Interviewer: The target is human UPF0696 protein C11orf68: EDGFTAEHLAAEAMAADMDPWLVFDARTTPATELDAWLAKYPPSQVTRYGDPGSPNSEPVGWIAVYGQGYSPNSGDVQGLQAAWEALQTSGRPITPGTLRQLAITHHVLSGKWLMHLAPGFKLDHAWAGIARAVVEGQLQVAKVSPRAKEGGRQVICVYTDDFTDRLGVLEADSAIRAAGIKCLLTYKPDVYTYLGIYRANRWHLCPTLYESRFQLGGSARGSRVLDRANNVELT

The starting minibinder is: SETIEVTVTEETSPEEVAEEIVKALEEGAEKVRLTAYGREAIERALEAIIIVAKRLGYRFTITIEKEDGKTIYTISLEKE

Predicted complex (target, then binder):
């Protein structure tokens, strides 16, 4: 992947953030309505731009479920970005610890577990399990991308509120596995997204903080989680 | 089979517990189980386990339970 590809992906991500979202908000909608909503808007059928025959007639940027405890708080993103620009010209080393400290200082602490699935039953089933876990309170917030015209994998993002809280991140992993998810999960702090730091970057930073792999046969409902920062397997 | 049980609190020194666990495993214990209540105690338990895992090359399993509205981690070390 080159810089042109990363810039293209960033532009599409911004457009999706600005288009309307399809949201199930547990703070204002009874849990008993979730199954009907999921049946109406399966992510493999909700199209990015409202194609004929899809359940949506307008563009959809994201499909999201908000839990009872959801409280939107992105932190001081503007201050974070300004400090990042100053740091780049300061001559100080840029390391994963640098990014962690910037995130703490500016209270940009959210992060997300990511999974990529092809459109179809497996995606829709995984999303339904995650959405139920959010409404039941095991997870806080999740979103899934709509179907693109070209096909290809869609992404489910399961958010946590503090990437520095290792236990909270592991709890979210466990809740995802309890929902029957067996695919590879990767965890990325939002600070990297807000600063435009992707896999190919000039500082050789790794935006993936944790990887989780389902572990069949060893422990019930367990997973193997690798802490990329300390190069330690947590499970 | 010998299992070493440790209860970890928010006042526990992860380094001291890790040294005790390493010694027990080197002396023949087959499994170590740490139980912690509350997020600060759980973080200390994880710190101890990471030290042990780095030193001995062990893998560990985390079992998560809810009891009276609290999340309880049980962390077990197992030889590969």

Designer: All structures and binding effects here are predicted, not measured.

Interviewer: If Phe60→Ile/Ile62→Val/Thr71→Val were the only change to the binder, would binding stay the same?

Designer: Yes, it is predicted to stay equally poor. Trimming these side chains in strands 3 and 4 leaves the mutant, like the start, without a reliable placement on the target. The start remains the working design.

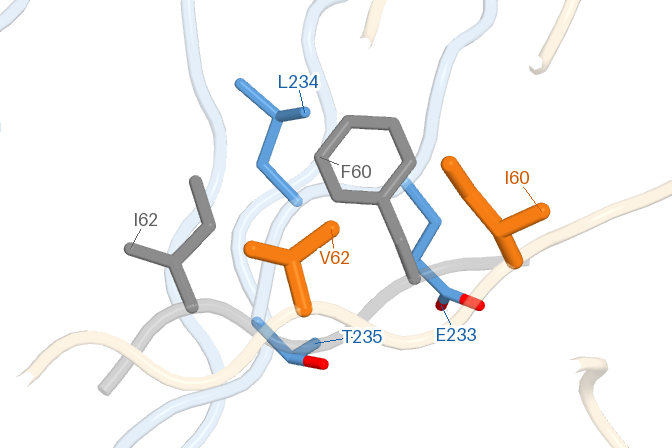
Phe60→Ile/Ile62→Val, with the old binder overlaid on the new pose: old side chains gray, new ones orange, and target Glu233, Leu234 and Thr235 blue. Dashes in these pictures mark polar contacts in a single prediction; the text follows the consensus of the predictions, so the two can differ.

Interviewer: Does Phe60→Ile/Ile62→Val/Tyr73→Ile sacrifice binding strength?

Designer: No, but predicted binding is just as poor. Removing the strand 4 tyrosine ring instead still yields no dependable interface, so the start stays.

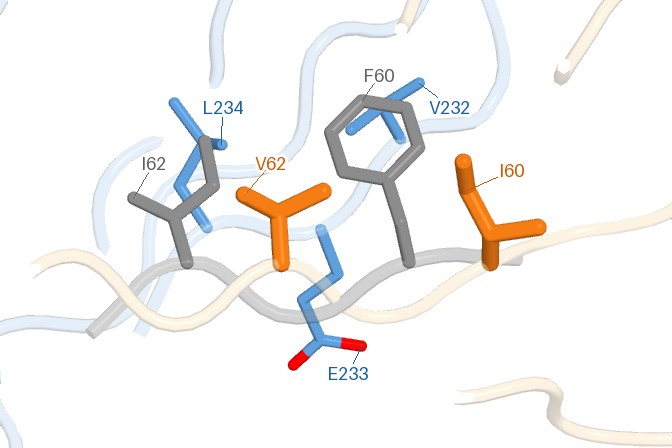
Phe60→Ile/Ile62→Val overlaid near target Val232, Glu233 and Leu234.

Interviewer: Can I order Ile50→Phe/Phe60→Ile/Ile62→Val without worrying about losing binding?

Designer: Yes, predicted binding improves greatly. Phe50, in helix 2, lies against target Arg166, Asp227, Asn230 and Val232. The backbones of binder Ile60 and Val62 hydrogen-bond along target Asn231, Glu233 and Thr235, pairing strand with strand, while their side chains meet target Val232 and Leu234. This becomes the working design.

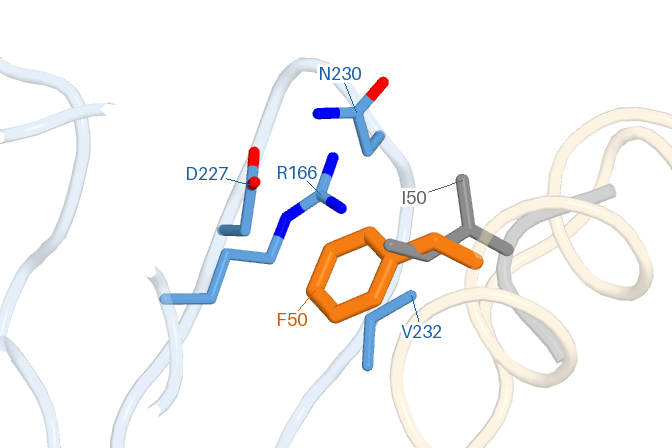
Ile50→Phe overlaid near target Arg166, Asp227, Asn230 and Val232.

Interviewer: With only Glu47→Tyr/Phe50→Ile/Arg59→Thr changed, would binding remain the same?

Designer: No, predicted binding falls sharply, and no trustworthy pose remains. The swaps remove the Phe50 ring and a loop arginine that touched target Leu226 and Asn231, whereas binder Glu47 had no stable contact. This mutant cannot separate their effects, and it is dropped.

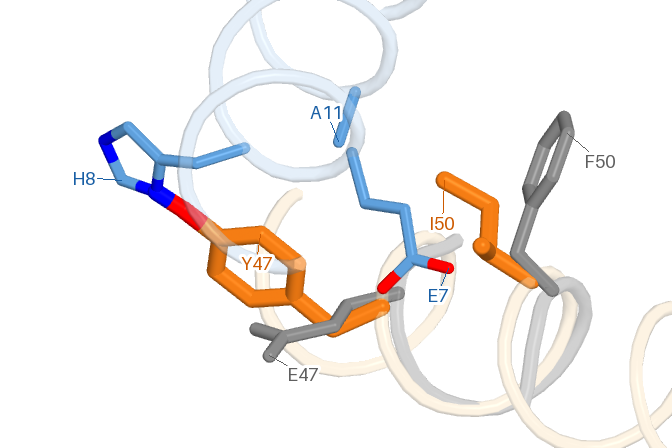
Glu47→Tyr/Phe50→Ile overlaid near target Glu7, His8 and Ala11.

Interviewer: Does Phe50→Ile alone sacrifice strength?

Designer: Yes, the predicted loss is large. Of the ring's partners, isoleucine keeps only target Asn230, and binder Arg39 and Glu43 lose touch with target Leu167. The broad ring probably helps seat helix 2 in this version, so Phe50 stays.

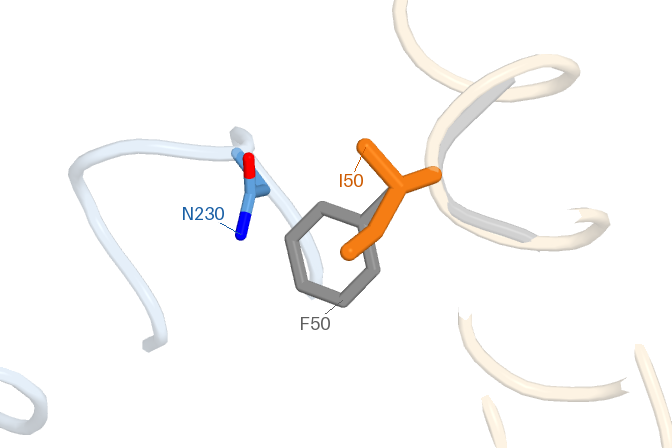
Phe50→Ile overlaid near target Asn230.

Interviewer: Can I order Leu46→Trp/Thr61→Val without losing binding?

Designer: Yes, binding is expected to hold steady. In helix 2, Leu46 touches target Arg166 and Leu167, while tryptophan keeps the first and trades the second for Leu234. Binder Val61 rests on target Glu233, which threonine only grazed, and binder Arg39 switches its salt bridge from target Glu171 to Asp162. The exchanges seem to cancel, and neither swap is kept.

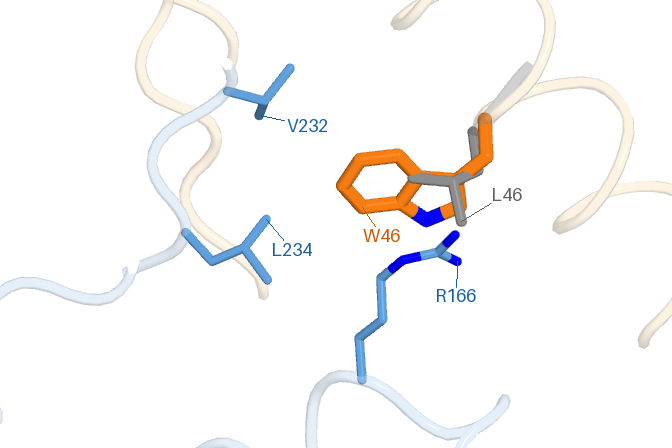
Leu46→Trp overlaid near target Arg166, Val232 and Leu234.

Interviewer: If Glu26→Lys were the only difference, would binding remain the same?

Designer: Yes, roughly, by prediction. Neither side chain holds a target contact from this helix 1 position, which may be why reversing the charge matters so little. The working design stands.

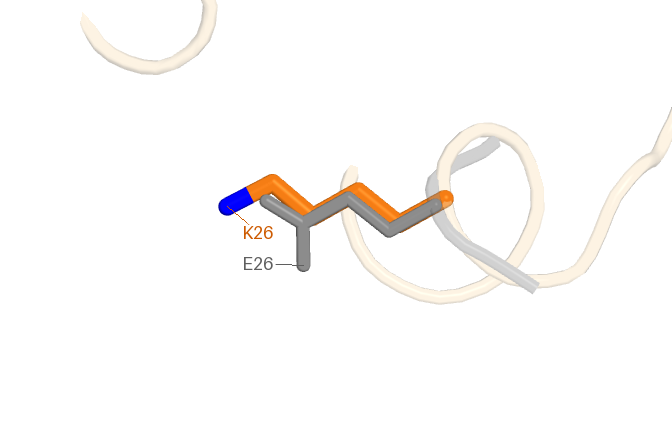
Glu26→Lys, with no target residue near enough to draw.

Interviewer: Does Leu46→Trp/Phe50→Ile/Thr61→Arg/Lys66→Arg sacrifice strength?

Designer: No, predicted strength improves. The binder shifts, with Trp46 against target Arg166 and Leu234. On strand 3, Arg61 forms a salt bridge with target Glu233, and Arg66 forms one with target Asp165. Binder Arg39 and Glu43 pair with target Asp162 and Arg100, respectively. The Trp46 ring may compensate for losing Phe50, since both reach target Arg166, but no single swap can claim the gain. All four enter the working design.

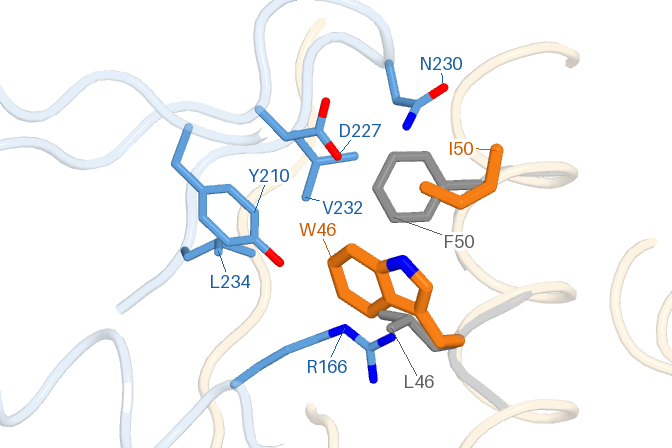
Leu46→Trp/Phe50→Ile overlaid near target Arg166, Asn230, Val232 and Leu234.

Interviewer: Can I order Lys54→His/Thr63→Val without losing binding?

Designer: Yes, predicted binding is about level. His54, in helix 2, gains a hydrogen bond to target Asn230, where lysine had no lasting contact. Valine lacks the hydroxyl of Thr63 and loses its hydrogen bond to target Thr235. Neither swap is carried forward.

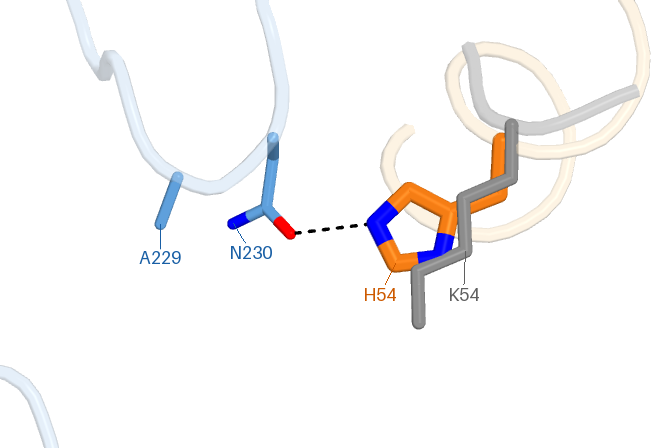
Lys54→His near target Ala229 and Asn230.

Interviewer: Would Arg61→Thr/Thr71→Tyr/Tyr73→Ile leave binding the same?

Designer: No, modelled binding decreases. Tyr71 adds hydrogen bonds to target Asp165 and the neighboring backbone. However, Thr61 loses the salt bridge to target Glu233, Ile73 loses tyrosine's hydrogen bond to target Arg166, and some backbone bonds between the paired strands disappear. Those losses apparently outweigh the gains, so the mutant is set aside.

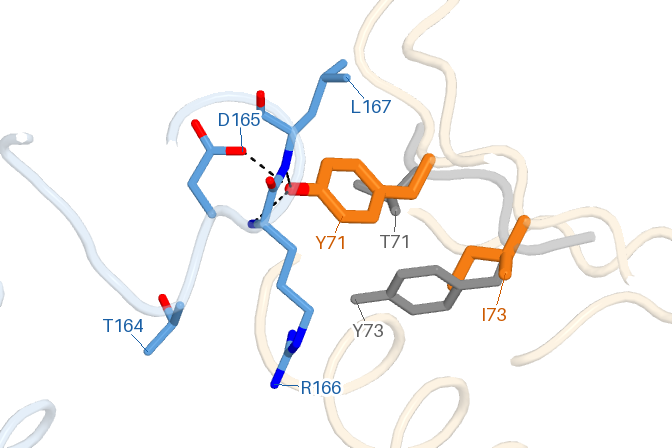
Thr71→Tyr/Tyr73→Ile near target Thr164, Asp165, Arg166 and Leu167.

Interviewer: Does Thr63→Val by itself sacrifice strength?

Designer: No, computed strength is preserved. Valine only brushes target Thr235, suggesting that threonine's hydrogen bond there adds little, perhaps because water can substitute. The working design is unchanged.

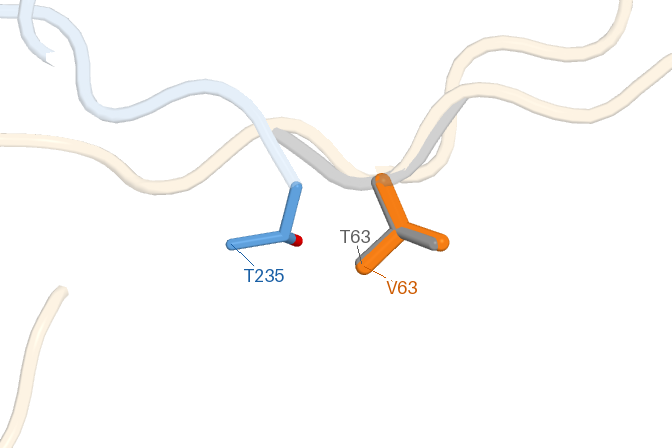
Thr63→Val near target Thr235.

Interviewer: Can I order Glu20→Arg/Glu26→Lys/Tyr58→His/Thr63→Val without worry?

Designer: Yes, binding is expected to hold. The two helix 1 positions make no sustained target contact, either ring at loop position 58 just skims target Asn231, and Val63 behaves as before. None is adopted.

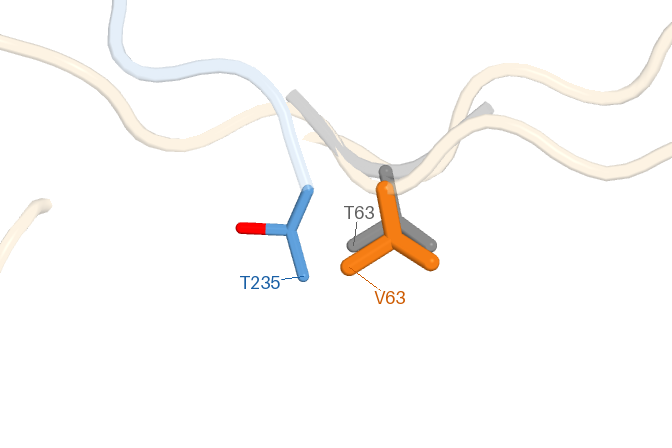
This mutant's Thr63→Val swap beside target Thr235.

Interviewer: If Val52→Ala/Arg61→Val/Thr63→Val/Thr71→Met were the only difference, would binding remain the same?

Designer: No, it is predicted to increase. Val61 and Val63 sit against target Glu233 and Thr235, replacing a salt bridge and a hydrogen bond. Valine favors strand geometry and might steady the pairing, although earlier mutants carrying either valine showed no gain. Binder Ala52 and Met71 have no persistent target contact, so the contacts don't fully explain the result. This becomes the working design.

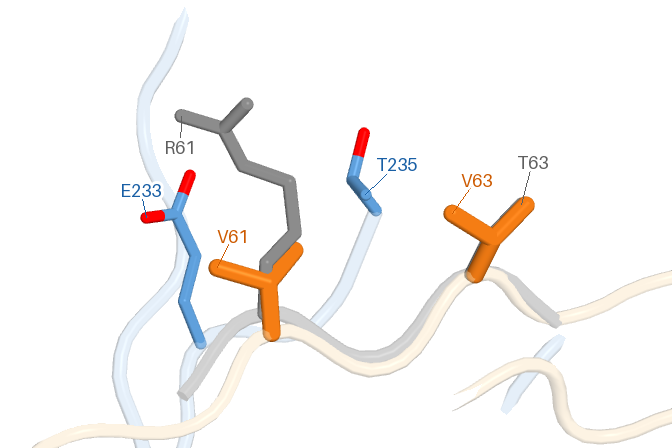
Arg61→Val/Thr63→Val near target Glu233 and Thr235.

Interviewer: Does Val63→Thr/Arg66→Lys/Met71→Thr sacrifice strength?

Designer: Probably, though the predicted loss is uncertain. Lys66 still touches target Leu167 but loses the salt bridge to target Asp165, and Thr63 hardly reaches target Thr235. Arginine's longer reach may matter, but the other swaps could contribute. The working design stays.

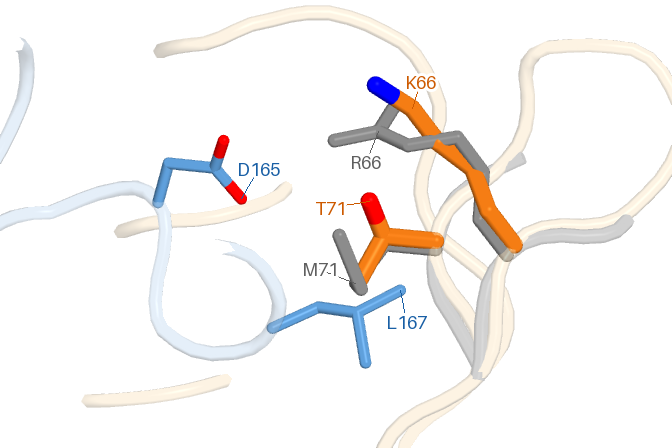
Arg66→Lys/Met71→Thr near target Asp165 and Leu167.

Interviewer: Can I order Ile60→His/Val62→Tyr without losing binding?

Designer: No, predicted binding drops steeply. Ile60 and Val62 both contact target Val232 while their backbones pair with its strand, and the mutant has no credible pose. Bulkier, more polar rings probably fit this junction badly, so it is rejected.

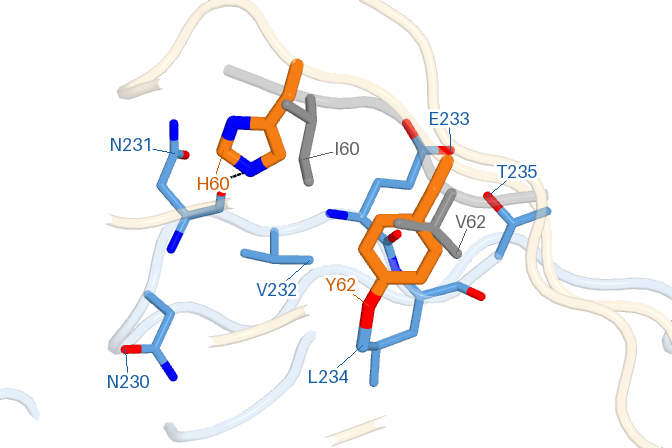
Ile60→His/Val62→Tyr overlaid near target Asn230 through Thr235.

Interviewer: Which design comes out best overall?

Designer: The one carrying Leu46→Trp/Val52→Ala/Phe60→Ile/Thr61→Val/Ile62→Val/Thr63→Val/Lys66→Arg/Thr71→Met. Its interface is confidently modelled, and its predicted binding is far better than the start's.

Its sequence is: SETIEVTVTEETSPEEVAEEIVKALEEGAEKVRLTAYGREAIERAWEAIIIAAKRLGYRIVVVIEREDGKMIYTISLEKE

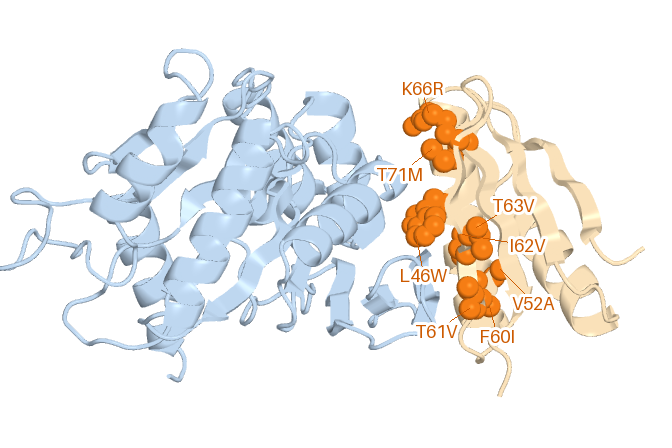
The final complex, with the target pale blue, the binder pale orange and side chains that differ from the start as orange spheres.

Interviewer: What does this target want from a binder?

Designer: The predictions favor a binder strand whose backbone at positions 60, 62 and 64 pairs with target Asn231, Glu233 and Thr235. Branched, nonpolar side chains suit that strand: Ile60 and Val62 against target Val232, and Ile64 against target Leu167, Leu170 and Leu234. Positions 61 and 63 accept valine and need no polar bond.

They also favor an aromatic ring on helix 2 against target Arg166, either Phe50 or, in the best design, Trp46. Around this core, binder Arg39 and Arg66 pair with target Asp162 and Asp165, binder Glu43 pairs with target Arg100 and Arg166, and binder Tyr73 hydrogen-bonds to target Arg166, though none of these is tested alone.

They argue against leaving both 46 and 50 without a ring, putting polar rings at 60 and 62 together, or adding peripheral hydrogen bonds at the expense of strand pairing. Charge reversals on helix 1 offer no predicted benefit.